The surface covered by the nanobody was a mix of helix and loop on an unannotated bacterial protein. It included two separate helical stretches and the loops between them, and it presented aromatic, aliphatic and charged side chains.

Target sequence: MVFLNPQFSDAVKYVRKSAMQLSSKMRFSSAQLLAMFGTDLYLRNANHANAMAQRLYSGIKDIPGVSINGGPQANALFPILAPEVIERLQSQFKFYVWNHLTGQVRWMCSWDTTEQDVDMFVAAVTAECAR

Starting nanobody: QVQLQESGGGSVQAGGSLRLSCVASGSSISNYTVDWYRQAPGKQRELVAGISSSGRTLYGDFVKGRFTISRDNAKNTVYLQMDSLKPEDTAVYYCAAIRRYVFGVEAEYWGHGTQVTVSS

Computed backbone of the complex, before any changes:
């Protein structure tokens, strides 16, 4: 039986999830992710991406026309928007449409995402949903 | 428009050091993420290091502890200090300047590459 410190176990799970999302963007293997796990730099970069996703969530969660069930999953949000809002936003920004039938999109922050990026995008979502 | 030129490559013995430079011209790269990639013959290109506009850094797992990326925005230049070089580091090294607009890449520029050869 493996004894786990609950705080350490939670931190390990969080870092692994964040690292796997970075890996899907950067094509890291599981072995590469494990090798990078013990560095403080990797944790700070993963935490930053997740913090930017949390900032994005806080800015959009109450906008009429944005449907989202709960906060971000690590560095990404998956809200549902009306098709015309998606079209108008995609004329300005590149992002993935996760489910074209429901209008679910993926908004994924990265290690190099800035607060200004997030705030500008929130302003654009606010404006397009109000049209 | 941004043009990138790598320099500082060459031949070195294992255990030696090199410092690569990526000099940008045409426009400032201070708002760009700059990455170093490498490609050896017959292998896929792989990320070596990256530095964001805010100074955050990222390294490939094979590089941890041996290389240091830095930027000097006043000189419009990004550096890769490579220490403890191994024959496996032999490759062409490329810099890339990437401007992300929120989630997507809006602009992407690449240098022509500089050869690094590490002999045993």
């Amino acid at each position: 039986m493996v004894f786990l410190n609950p705080q350490f176990s939670d931190a390990v799970k969080y870092v692994r999830k964040s690292a796997m999302q970075l890996s899907s963007k950067m094509r890291f293997s599981s072995a590469q992710l494990l090798a990078m796990f013990g560095t403080d730099l990797y944790l700070r970069n993963a935490n930053h991406a997740n913090a930017m996703a949390q900032r994005l969530y806080s800015g959009i969660k109450d906008i009429p026309g944005v449907s989202i069930n709960g906060g971000p999953q690590a560095n990404a949000l998956f809200p549902i928007l009306a098709p015309e809002v998606i079209e108008r936003l995609q004329s300005q920004f590149k992002f993935y449409v996760w489910n074209h039938l429901t209008g679910q999109v993926r908004w994924m922050c990265s290690w190099d995402t800035t607060e200004q990026d997030v705030d500008m995008f929130v302003a654009a979502v606010t404006a397009e949903c109000a049209r | 428009q941004v043009q990138l030129q790598e320099s500082g490559g060459g031949s070195v013995q294992a255990g030696g050091s090199l410092r690569l430079s990526c000099v940008a011209s045409g426009s400032s790269i201070s708002n760009y993420t700059v990455d170093w990639y490498r490609q050896a013959p017959g292998k896929q290109r792989e990320l070596v290091a990256g530095i964001s506009s805010s100074g955050r850094t990222l390294y490939g797992d094979f590089v941890k502890g041996r290389f240091t990326i830095s930027r000097d925005n006043a000189k419009n230049t990004v550096y890769l200090q490579m220490d403890s070089l191994k024959p496996e580091d032999t490759a062409v090294y490329y810099c890339a300047a990437i401007r992300r607009y929120v989630f997507g890449v809006e602009a992407e520029y690449w240098g022509h590459g500089t050869q690094v050869t590490v002999s045993s």

All structures and outcomes here were computed rather than measured, so any verdict on binding traces back to how a predicted interface scored. Residues are numbered sequentially along each chain, not by an antibody scheme.

In the starting model, the binder's CDR1 residue T33 hydrogen-bonded to target D112. It also lay against target W111, as did binder S52, R56 and L58 from CDR2. In CDR3, R100 formed a salt bridge with target D112, while Y101, V102 and F103 covered a largely hydrophobic patch that included target F93, W107, M120 and F121.

The first mutant combined L58V, Y101F and V105Q, and it scored below the starting design. Binder V58 still touched target W111 but no longer reached Y42, and F101 kept the tyrosine's contacts with F93 and M120. The backbone hydrogen bond from position 105 to target K94 disappeared, the binder shifted, and its V102 left target D117. No single edit could be blamed, and the start remained the running best.

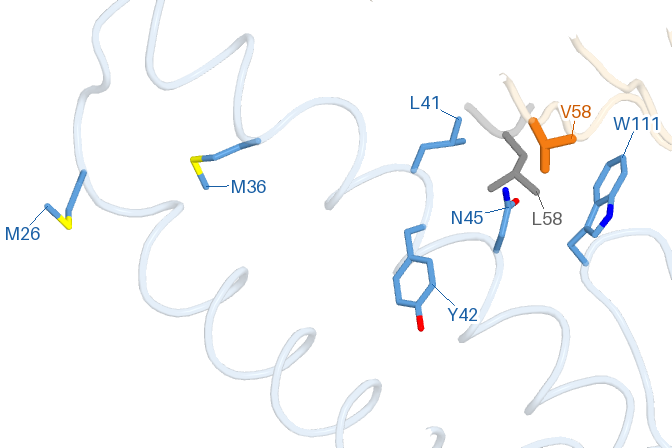
L58V with target L41, Y42, N45 and W111 among the residues drawn; close-ups show the old side chain in gray, the new one in orange and target residues in blue. Each close-up shows one of several predicted models, with close polar atoms joined by dashes; the description keeps to bonds found in a majority of the models.

L58T, R100N and Y101F together scored far below the running best. The model could not place this mutant with confidence, so it had no new contacts to read. A neutral asparagine could not reproduce the salt bridge from binder R100 to target D112, and threonine offered less hydrophobic surface to W111 and Y42. Either loss could have contributed.

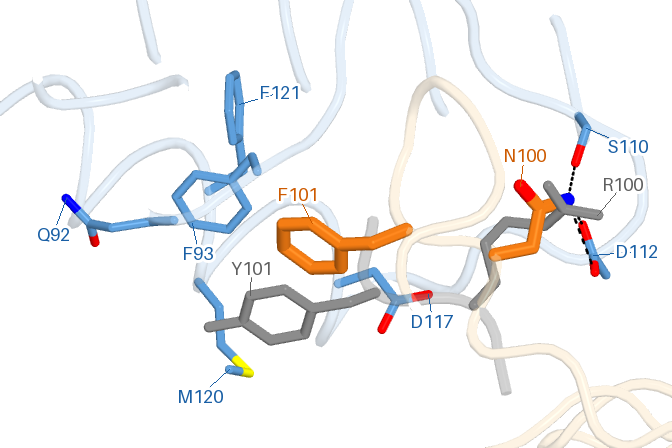
R100N and Y101F with target F93, D112, D117 and M120.

G50A, in CDR2, came in below the running best. The binder's glycine had only grazed target W111, whereas alanine rested against it and the binder moved. The added methyl group may have crowded the tryptophan rather than filled a gap.

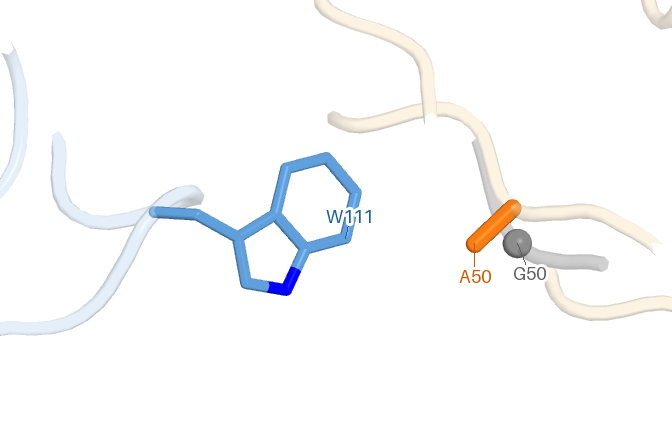
G50A beside target W111.

F103D, in CDR3, scored above the running best and took its place. The phenylalanine had lain among target L56, W107, M108 and F121. In the repositioned binder, D103 instead touched F95 and R106 and formed a salt bridge with R106. It also made hydrogen bonds to the backbone of M108, including one from its own backbone.

The effects spread beyond the edited residue. Binder V102 gave up target D117 and gained W107, R99 formed a salt bridge with D117, and T33 settled against D112, although V105 lost its hydrogen bond to K94. The likely lesson was that an exposed loop backbone next to an arginine suited a short, acidic side chain, while a neighboring binder residue could take over part of the hydrophobic patch.

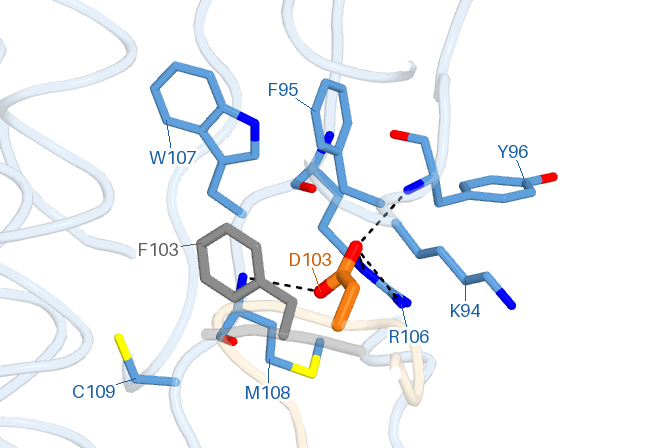
F103D with target F95, R106, W107 and M108.

With G50P, the mutant fell far below the running best, which now carried D103. Proline pressed on target W111 where glycine had hardly reached, the binder was displaced, and its T33 lost close contact with target D112. Proline both adds bulk and restricts the backbone. Together with the alanine result, this suggested that position 50 had little room for a side chain.

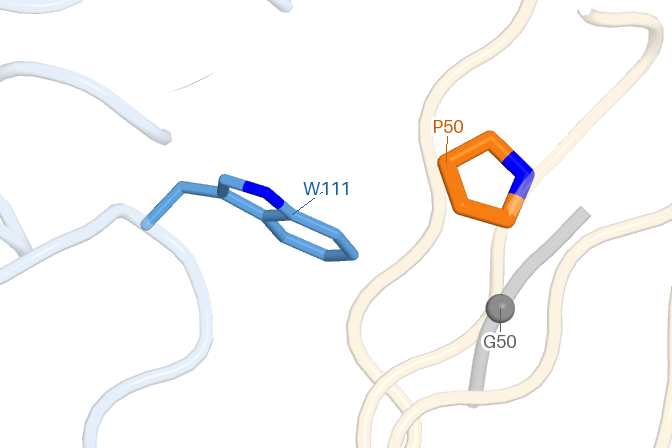
G50P beside target W111.

The mutant carrying T57V, L58P and R99N scored far below the running best, and no reliable binding arrangement emerged. Before the edits, the backbone of binder T57 had hydrogen-bonded to target N45, L58 had touched W111, and R99 had paired with D117. Proline could have distorted the CDR2 strand, and asparagine removed the charge needed for the salt bridge, but these effects were not separated.

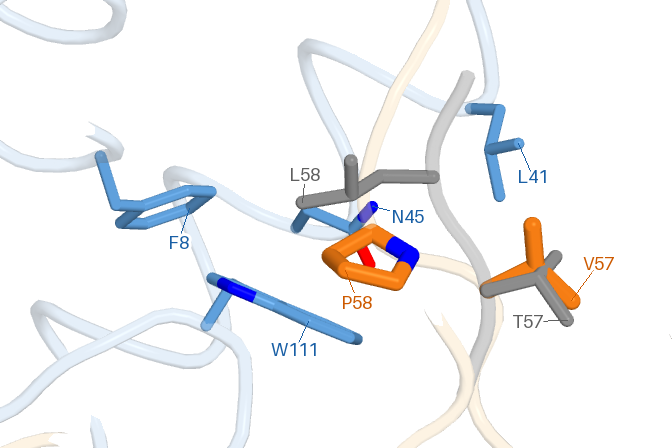
L58P and T57V, laid onto the earlier design's pose, with target L41, N45 and W111.

D103L landed below the running best. The binder's leucine touched target M108 and kept the backbone-to-backbone hydrogen bond with it. It lost the F95 contact, the salt bridge to R106 and the additional hydrogen bond to M108, and the binder shifted. Both hydrophobic residues tried here had now trailed aspartate, which pointed to the carboxylate's polar partners as the reason for its advantage.

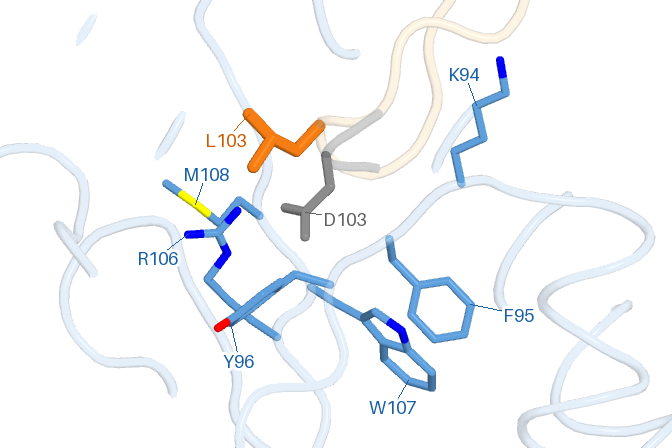
D103L with target F95, R106 and M108.

R100K scored about level with the running best and was not carried forward. Lysine preserved the salt bridge to target D112 and added a hydrogen bond to S110, with no clear predicted benefit. Either long, positively charged side chain appeared to serve at this binder position.

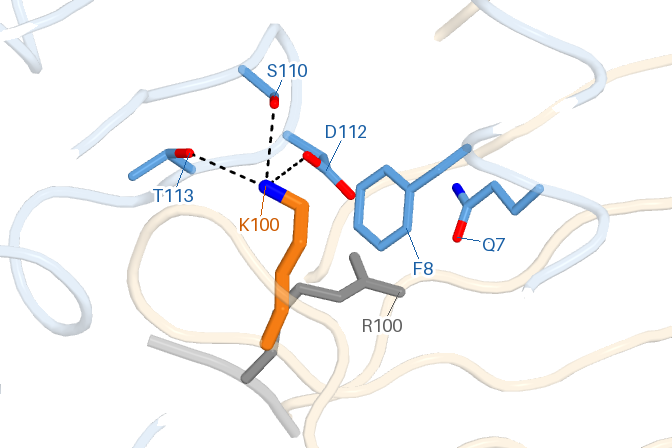
R100K with target S110 and D112.

L58R lifted the score above the running best, and the edit was kept. Arginine lay against target W111 just as leucine had, so the contacts did not explain the gain. Its long chain and flat, charged tip can sit favorably on an aromatic ring, but that remained a conjecture here.

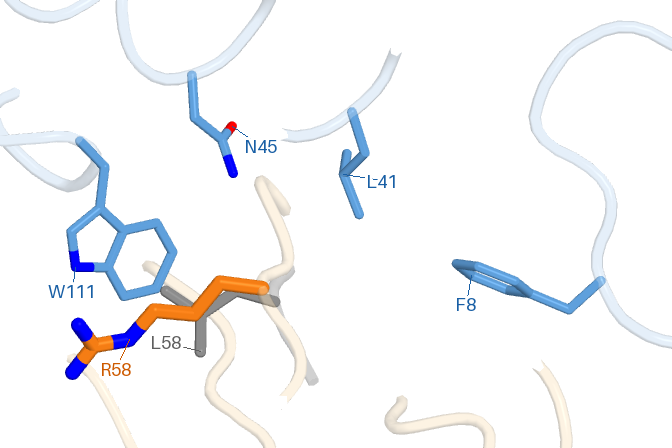
L58R with target L41, N45 and W111.

For T33N, the score was far below that of the running best, now holding R58 and D103. The binder's threonine had touched both target W111 and D112 and hydrogen-bonded to D112. With asparagine, the prediction did not settle on a trustworthy complex. Since asparagine can also form hydrogen bonds, threonine's compact, branched shape and the placement of its hydroxyl probably mattered.

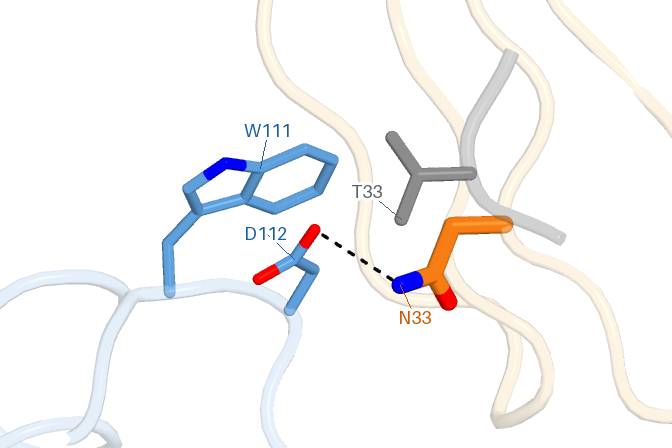
T33N with target W111 and D112.

R58S scored below the running best. Serine still touched target W111, but the binder sat differently. A side chain this short probably covered less of the ring, a reading consistent with the earlier mutants in which valine, threonine or proline replaced leucine, although those carried other edits too.

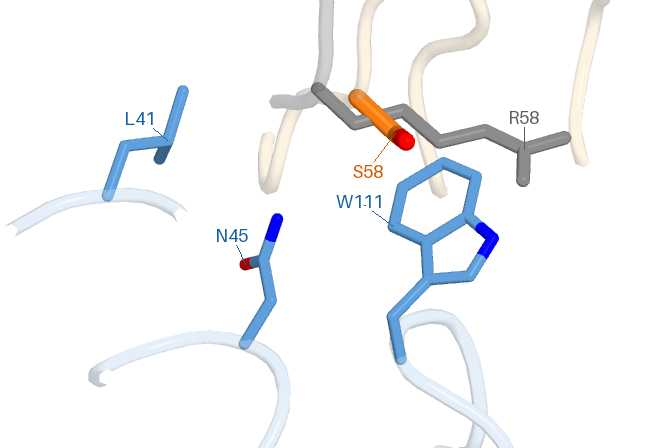
R58S with target L41, N45 and W111.

S54D, in CDR2, left the score about where it was. Aspartate made firmer contact with target T114, which the binder's serine had only brushed, but gained no hydrogen bond or salt bridge. The running best kept its serine.

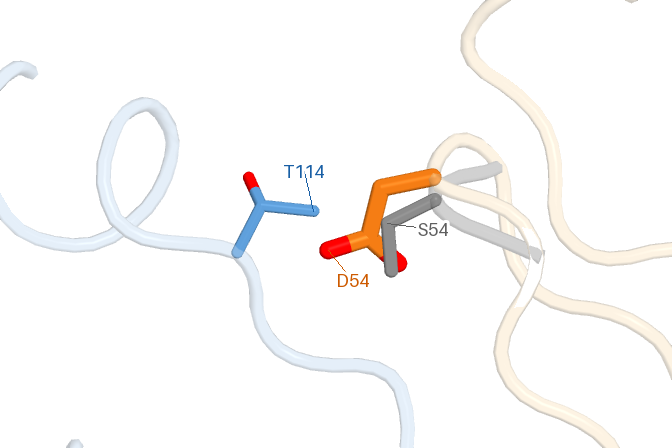
S54D beside target T114.

V102I, in CDR3, roughly tied with the running best and was also set aside. Valine had touched target W107 and F121, and the longer isoleucine reached L56 and V118 as well. Meanwhile, binder Y101 lost its contact with target D117, which may have offset the fuller hydrophobic fit.

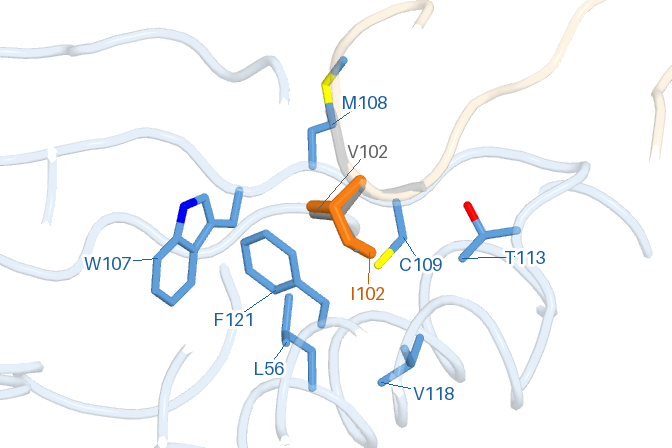
V102I with target L56, W107, V118 and F121.

Combined, S54D, Y101I and V102I scored above the running best, and all three were carried forward. Binder D54 met target T114, and I102 again spanned L56, W107, V118 and F121. I101 touched F93, D117 and M120, as tyrosine had, so this time the D117 contact survived alongside I102. The smaller residue at 101 may have let the two neighbors fit together better. Y101I was never tried alone, however, so the gain belonged to the combination.

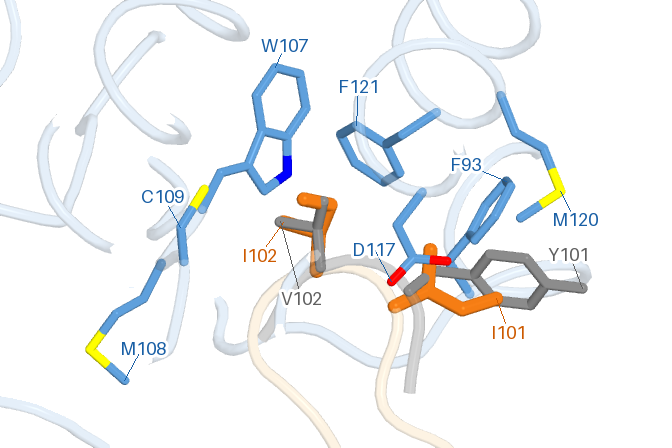
V102I and Y101I with target F93, W107, D117, M120 and F121.

A mutant with T33R, I101W and I102F scored below the new running best. Binder R33 stayed against target W111 and D112, trading threonine's hydrogen bond for a salt bridge. W101 added target K94 to its contacts, while F102 gained F95 and M108 and lost V118. At the same time, binder D103 lost its close contact with R106 and its hydrogen bonds to M108. The two large rings may have crowded the aspartate out of position, though a contribution from T33R could not be excluded.

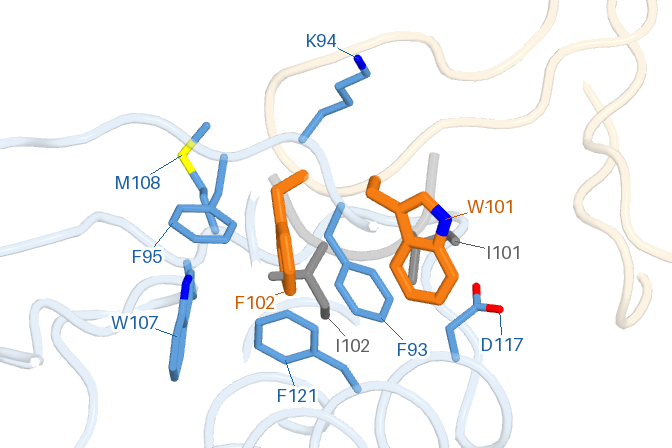
I102F and I101W with target F93, K94, F95, W107, M108 and F121.

The best design overall carried S54D, L58R, Y101I, V102I and F103D. It scored far above the start, and its interface was predicted with confidence. In that model, binder D103 also hydrogen-bonded to the backbone of target Y96, and binder G104 and E106 bonded to the backbone of K94.

Final nanobody: QVQLQESGGGSVQAGGSLRLSCVASGSSISNYTVDWYRQAPGKQRELVAGISSDGRTRYGDFVKGRFTISRDNAKNTVYLQMDSLKPEDTAVYYCAAIRRIIDGVEAEYWGHGTQVTVSS

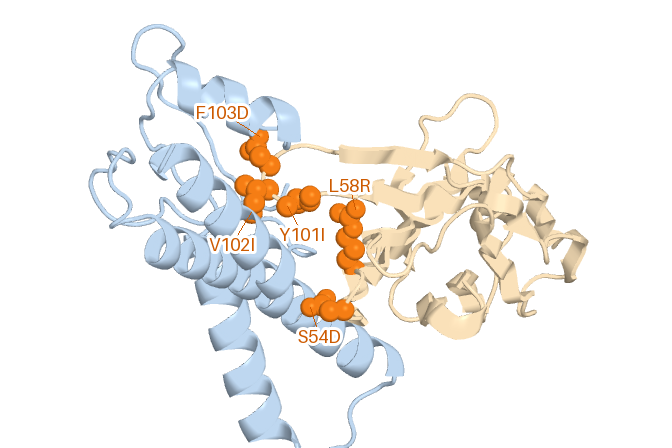
The whole final complex, with the target in pale blue, the binder in pale orange and the side chains that differ from the start as orange spheres.

Against this target, the predictions favored a CDR3 that placed hydrophobic and charged residues side by side. Binder position 103 did best with aspartate, which paired with target R106 and the backbone of M108. Positions 101 and 102 did well as a pair of isoleucines over target F93, W107, M120 and F121. Positive charges at 99 and 100 met target D117 and D112, with lysine about as good as arginine at 100.

Around target W111, the predictions favored threonine at binder position 33, glycine at 50 and a long side chain at 58, where arginine did best. Aspartate at 54 made little difference alone. The choices to avoid were hydrophobic residues at 103, alanine or proline at 50, asparagine at 33 and serine at 58. Large rings at both 101 and 102, and loss of the charge at 99 or 100, were also suspect, though they were tested only alongside other edits.